The target is a bacterial 2-iminobutanoate/2-iminopropanoate deaminase, an enzyme that hydrolyzes reactive intermediates of amino acid metabolism. The site is a mostly helical surface where charged side chains surround a few leucines, and a small helical binder meets it with its first two helices.

Target sequence: MSTAVSAQHPYRPAVRAGQFVFVSGALSVDRDYVPVPGRVEALDAAADRMLERLATAGGGLDDVVKLTYFVTDLSLREEANRQFERLFAVARPARTFVEVSALPYGATVEIDAIACLTAEPGAVGE

Starting binder: MSEAERKFIAEFHDEVLASMRALIEELRALKASGDRDPDKVSWLEFRINRKDELLRRYLKALGVSSEAYEEAKRAKEEVFAQ

Here is the predicted structure of the unmutated complex.
């Protein structure tokens, strides 16, 4: 496992403050910062990237309490709703969904998140 | 769980399974290339693991097993070991 120490951006991918984790907006780009084409594919890439960032702070899907979707095309709302239901079929966080004029790198989707970590790692019944 | 909820979860399972299979093939191609960028490898592995997690949640909710899922899980384990 390699942990990149260099700061590629001036902000952190995720910040923990007490129980809460604040996840920097994750764009629908690949690892070379090329926009991911398509509608569902872009939504999935942004969501996966957001979850990857959350994982660096010890959070997972079940810890998410709020999402914000920034899209460049409001008609993505239908696909975003379906994705949201797929990810959160059991327990659903709060959500904001908004259209913006542009996103960095020509991305079409950006997702940020707030998570609440419910338990300290530690005692496991053995 | 209502009949409608079960139908939606079954559709989600099929969609996510197809996505997982596609990501496994992408990782297989990447590992077969001479340029095995560890950042790209770990990214694909993360995405595959997330699809796997969702599928396990769906199968638990439906109370069923899936041979197609077990085949995909074996393919994942094979490609991760490469």

Every structure and effect here is computed, and none has been confirmed by experiment. All replacements are in the binder, and each candidate is built from, and compared with, the best design so far.

What does R50E do in helix 2, where the arginine forms a salt bridge with target D48 and packs against target L51?

Prediction: The effect is strongly negative, and no reliable binding arrangement emerges. A glutamate here probably repels target D48.

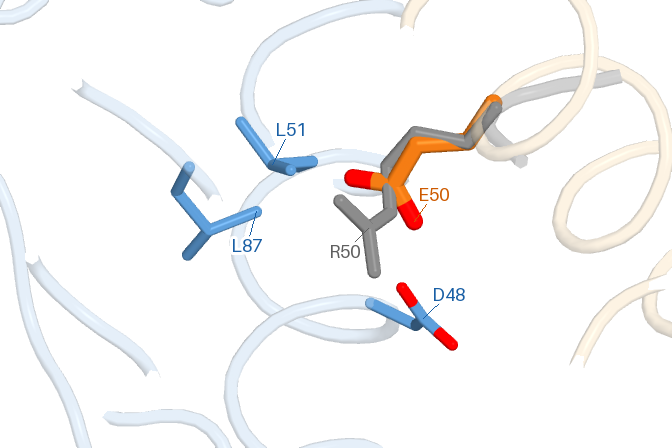
R50E overlaid on the earlier pose near target D48, L51 and L87, with the old side chain gray, the new orange and target residues blue. Each close-up shows one of several predicted models, with close polar atoms joined by dashes; the description keeps to bonds found in a majority of the models.

One helical turn away, binder R47 lies against target D48 and pairs with its charge. What follows from R47M?

Prediction: Binding is much weaker, and the binder's placement becomes uncertain. Methionine offers length without charge, which suggests that the salt bridge matters.

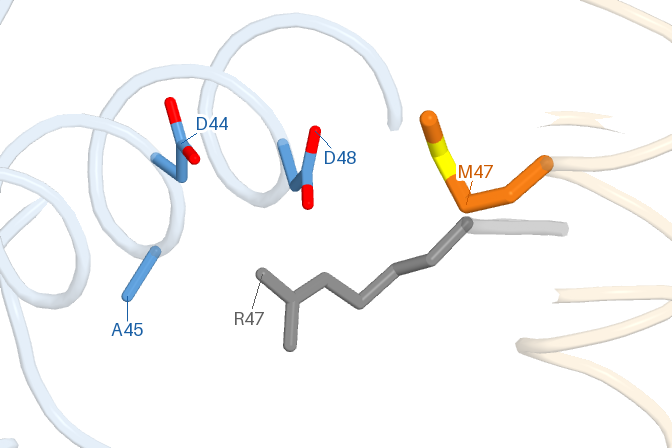
R47M with target D44, A45 and D48.

And how does R47H fare, replacing that same partner of target D48?

Prediction: The effect is negative, again without a dependable pose. Histidine is shorter and mostly neutral, so it probably cannot sustain the charge pair.

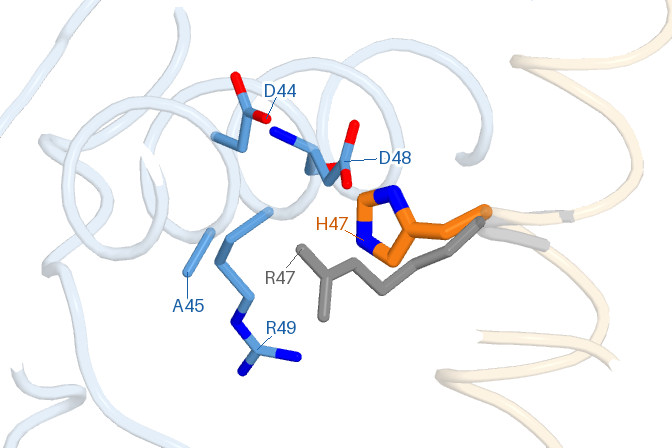
R47H overlaid on the earlier pose near target D44, A45, D48 and R49.

Early in helix 2, binder D39 touches and salt-bridges R31 in a target loop. What happens with D39V?

Prediction: Binding is far weaker, with no settled placement. Valine cannot balance the arginine's charge, so this end of the helix may lose an anchor.

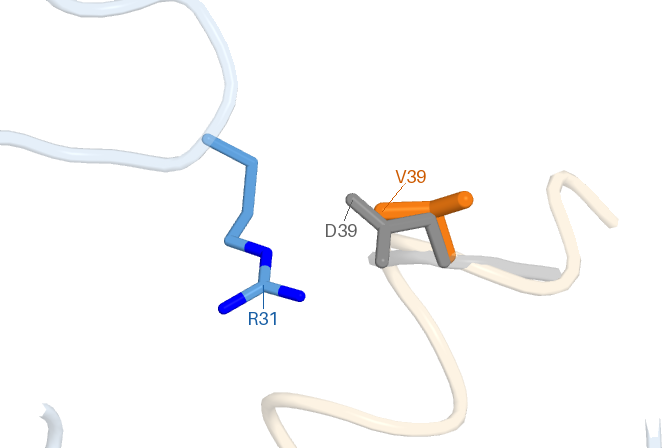
D39V overlaid on the earlier pose beside target R31.

What about R50I, at the arginine that contacts target D48 and L51?

Prediction: The effect is strongly positive, and this candidate becomes the best design so far. The isoleucine packs against target L51, while binder K51 switches its salt bridge from target D44 to D48. A hydrophobic side chain apparently suits the leucine, and a neighbor can supply the charge.

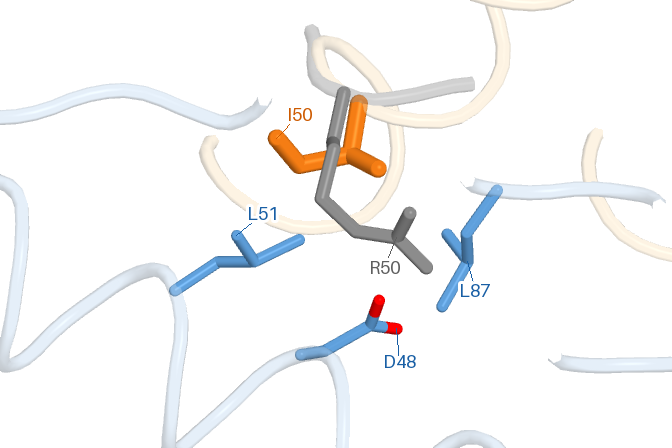
R50I with target D48, L51 and L87.

In helix 1, binder E15 pairs with both R82 and R86 of the target. How does E15D compare?

Prediction: Binding is essentially unchanged, and the replacement is not kept. The shorter acid reaches only target R86, and binder E11 and F12 lose contact with target R82. Those contacts seem to have some slack.

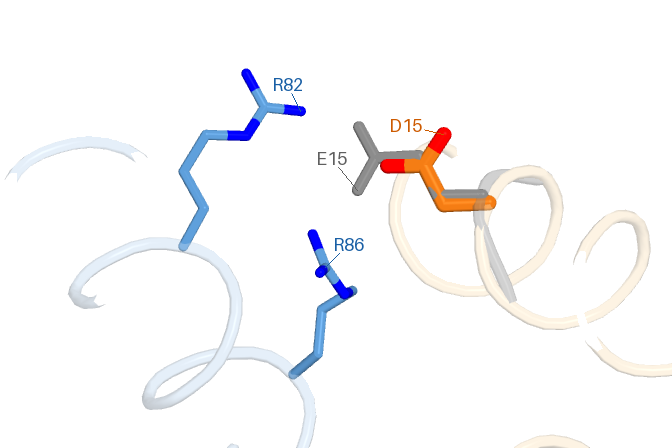
E15D with target R82 and R86.

Suppose E15D, beside those two arginines, is joined by K51D, at the lysine now paired with target D48. What then?

Prediction: The effect is strongly negative, and the pose is unreliable. Since E15D alone changes little, K51D is the likely cause, setting an acid against target D44 and D48.

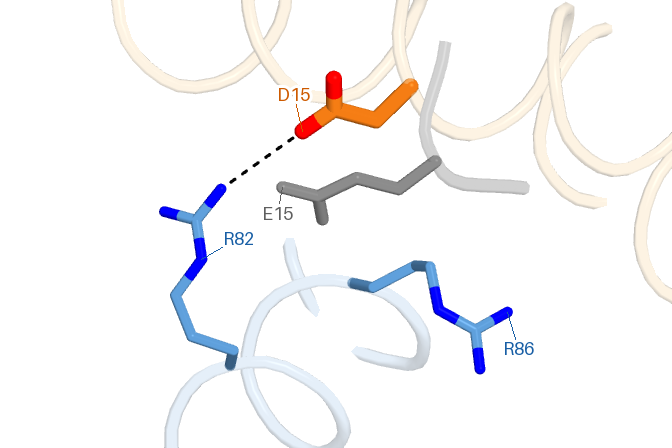
E15D with target R82 and R86.

Neither binder H13, in helix 1, nor binder S65, in a loop, makes steady contact with the target. What do H13Y and S65E do together?

Prediction: Binding is weaker. Neither new side chain engages the target consistently, so the contacts leave this result unexplained.

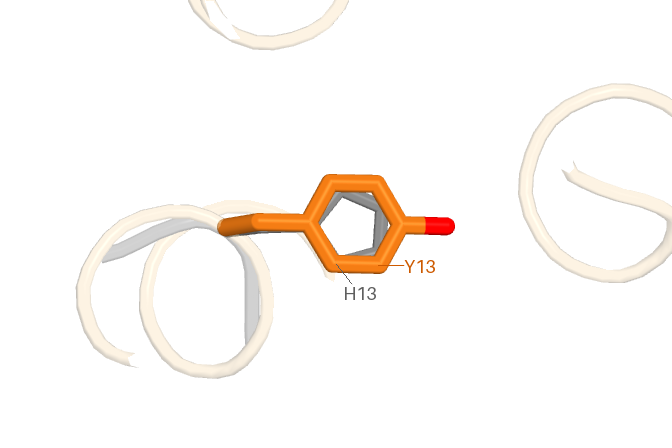
H13Y, with no target residue close enough to draw.

What comes of E15W with K51D, replacing the partner of target R82 and R86 and the partner of target D48?

Prediction: Binding is much weaker, and no trustworthy pose appears. Repulsion from K51D could be enough, so the tryptophan's own contribution is unknown.

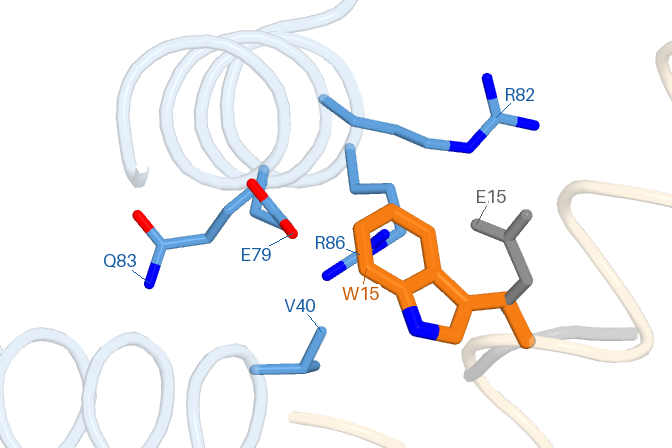
E15W overlaid on the earlier pose near target R82, Q83 and R86.

Binder E11 pairs with target R82, and binder D39 with target R31. How does the combination of E11L and D39Y fare?

Prediction: A large negative effect follows, with the placement left in doubt. Two charge partners disappear together. The result agrees with D39V, but neither replacement can be singled out.

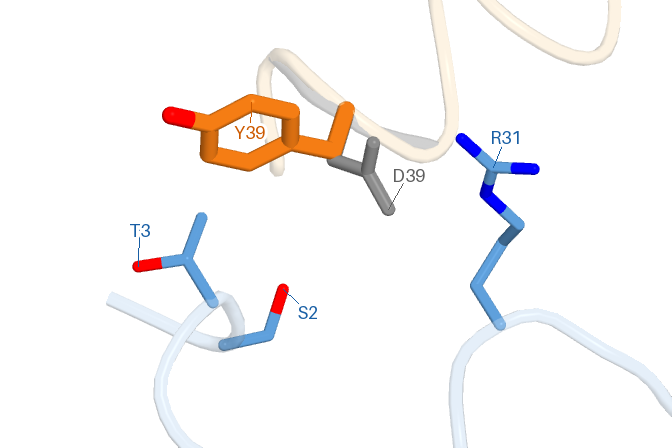
D39Y overlaid on the earlier pose near target S2, T3 and R31.

Binder V16 only grazes target R86, while binder R57 salt-bridges target D62. What happens with V16A and R57H?

Prediction: Binding is far weaker. The alanine makes no steady contact, and the histidine just brushes target D62. Binder E53 now sits near that like-charged residue, and binder K51 loses its bridge to target D48. Poorer charge matching is a plausible cause, though V16A may contribute.

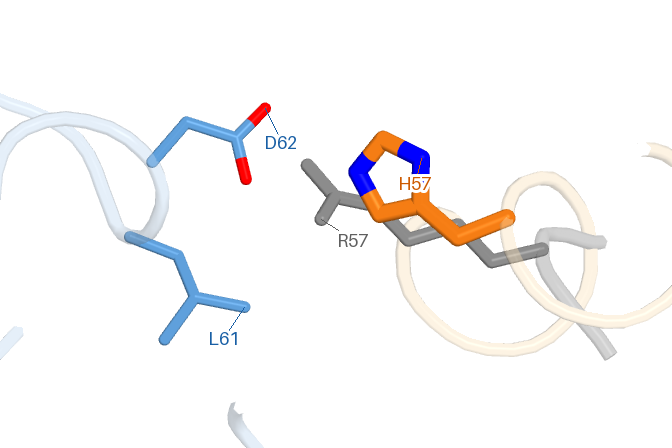
R57H with target L61 and D62.

Binder F8 has no steady target contact, and binder F12 rests on target R82, E85 and R86. What do F8L and F12Y bring?

Prediction: The effect is positive, and both carry forward. The tyrosine keeps the packing and adds a hydrogen bond to target E85, the leucine lightly touches target R82, and binder V16 settles against target R86. Helix 1 seems to fit more closely, though the credit cannot be divided.

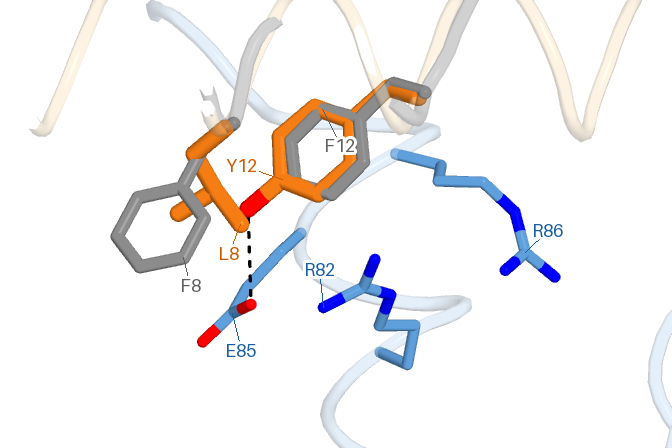
F12Y and F8L with target R82, E85 and R86.

What about L8M with F46R, where the leucine skims target R82 and the phenylalanine lies on target L51 and E52?

Prediction: Binding is much weaker, with no convincing arrangement. Arginine might pair with target E52, but it likely covers target L51 less well than an aromatic ring. L8M may share responsibility.

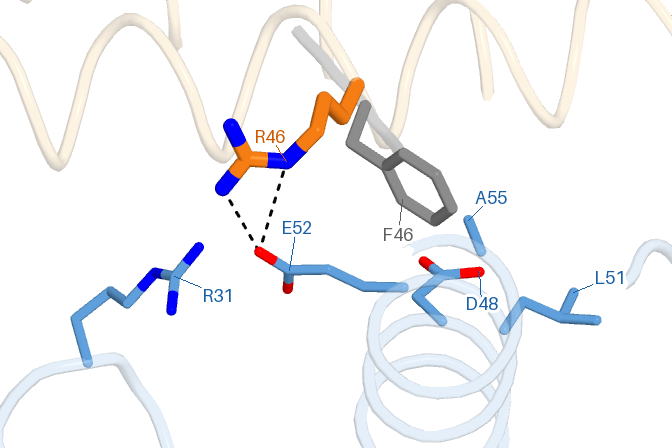
F46R with target R31, D48, L51, E52 and A55.

Binder Y58 hydrogen-bonds to the backbone of target R86. What is the effect of Y58F?

Prediction: It is strongly negative. The ring packs against target R86 but lacks the hydroxyl needed for that bond. Binder S19, R47 and K51 all gain polar contacts with target D44, yet these do not compensate. The hydroxyl probably helps hold the binder in register.

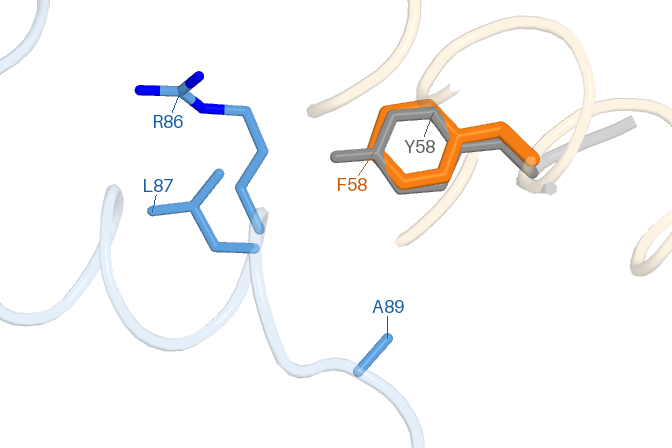
Y58F with target R86, L87 and A89.

Binder L54 nestles against target L87. How does L54H fare?

Prediction: Binding is far weaker. The histidine contacts target L61 instead, and binder Y12 loses both its packing on target R82 and its hydrogen bond to target E85. A polar ring appears to fit this hydrophobic spot poorly, with consequences that reach helix 1.

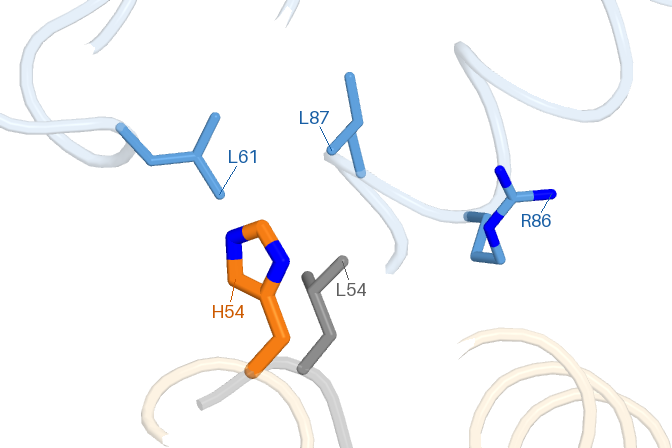
L54H with target L61, R86 and L87.

Binder Y12 lies across target R82, E85 and R86, hydrogen-bonding to E85, and binder K51 pairs with target D48. What follows from Y12L and K51R?

Prediction: Binding is stronger, and both replacements are kept. The leucine preserves the packing without the hydrogen bond, and the arginine bridges both target D44 and D48. Binder I50 gains contact with target D48, while binder R47 leaves target A45. Arginine's broad charged group may suit the two acids, but neither replacement is tested alone.

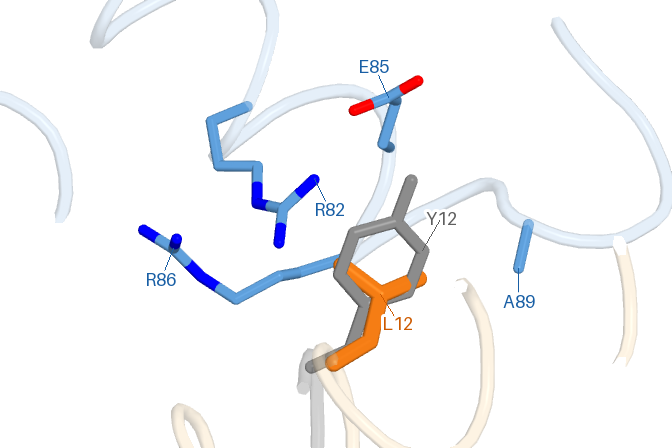
Y12L with target R82, E85, R86 and A89.

Binder K40 rests on target R31 and salt-bridges target D32. What does K40P do?

Prediction: The effect is negative. Proline makes no steady target contact, so the lost grip on this loop is the likely cost, perhaps with some distortion of the helix.

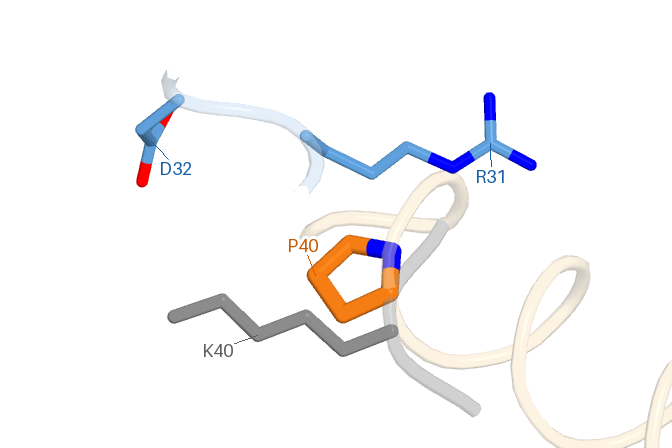
K40P with target R31 and D32.

The best design overall is the candidate made with Y12L and K51R. It differs from the start by F8L, F12L, R50I and K51R, and its predicted binding is far stronger, with a confidently modelled interface.

Final binder: MSEAERKLIAELHDEVLASMRALIEELRALKASGDRDPDKVSWLEFRINIRDELLRRYLKALGVSSEAYEEAKRAKEEVFAQ

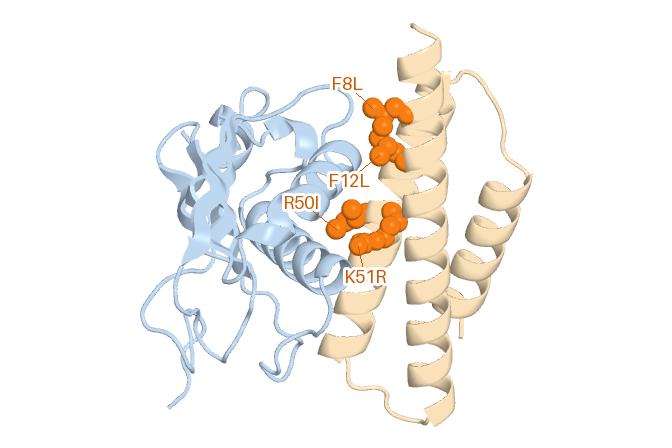
The whole final complex, with the target pale blue, the binder pale orange and side chains that differ from the start as orange spheres.

So what does this target want from a binder? The predictions favor a hydrophobic stripe along helix 2, flanked by matched charges. Binder F46 and I50 cover target L51, and binder L54 meets target L87. Binder W43, never varied, spans target R31, D48, R49 and E52. Arginines at binder positions 47, 51 and 57 face the target's acids D44, D48 and D62, while binder D39 and K40 complement target R31 and D32. Binder Y58 appears to need its hydroxyl for the backbone of target R86.

Helix 1 looks more tolerant. Binder E11 and E15 face target R82 and R86, and aspartate serves about as well at 15. Position 12 takes a bulky side chain, aromatic or aliphatic, that can lie along target R82, E85 and R86.

The predictions argue against acids at binder positions 50 and 51, against uncharged residues at 39 and 47, against proline at 40, and against polar residues at 54 and probably 46. They also suggest that a salt bridge can be worth giving up, as at position 50, when the replacement suits a hydrophobic neighbor and another residue takes over the charge.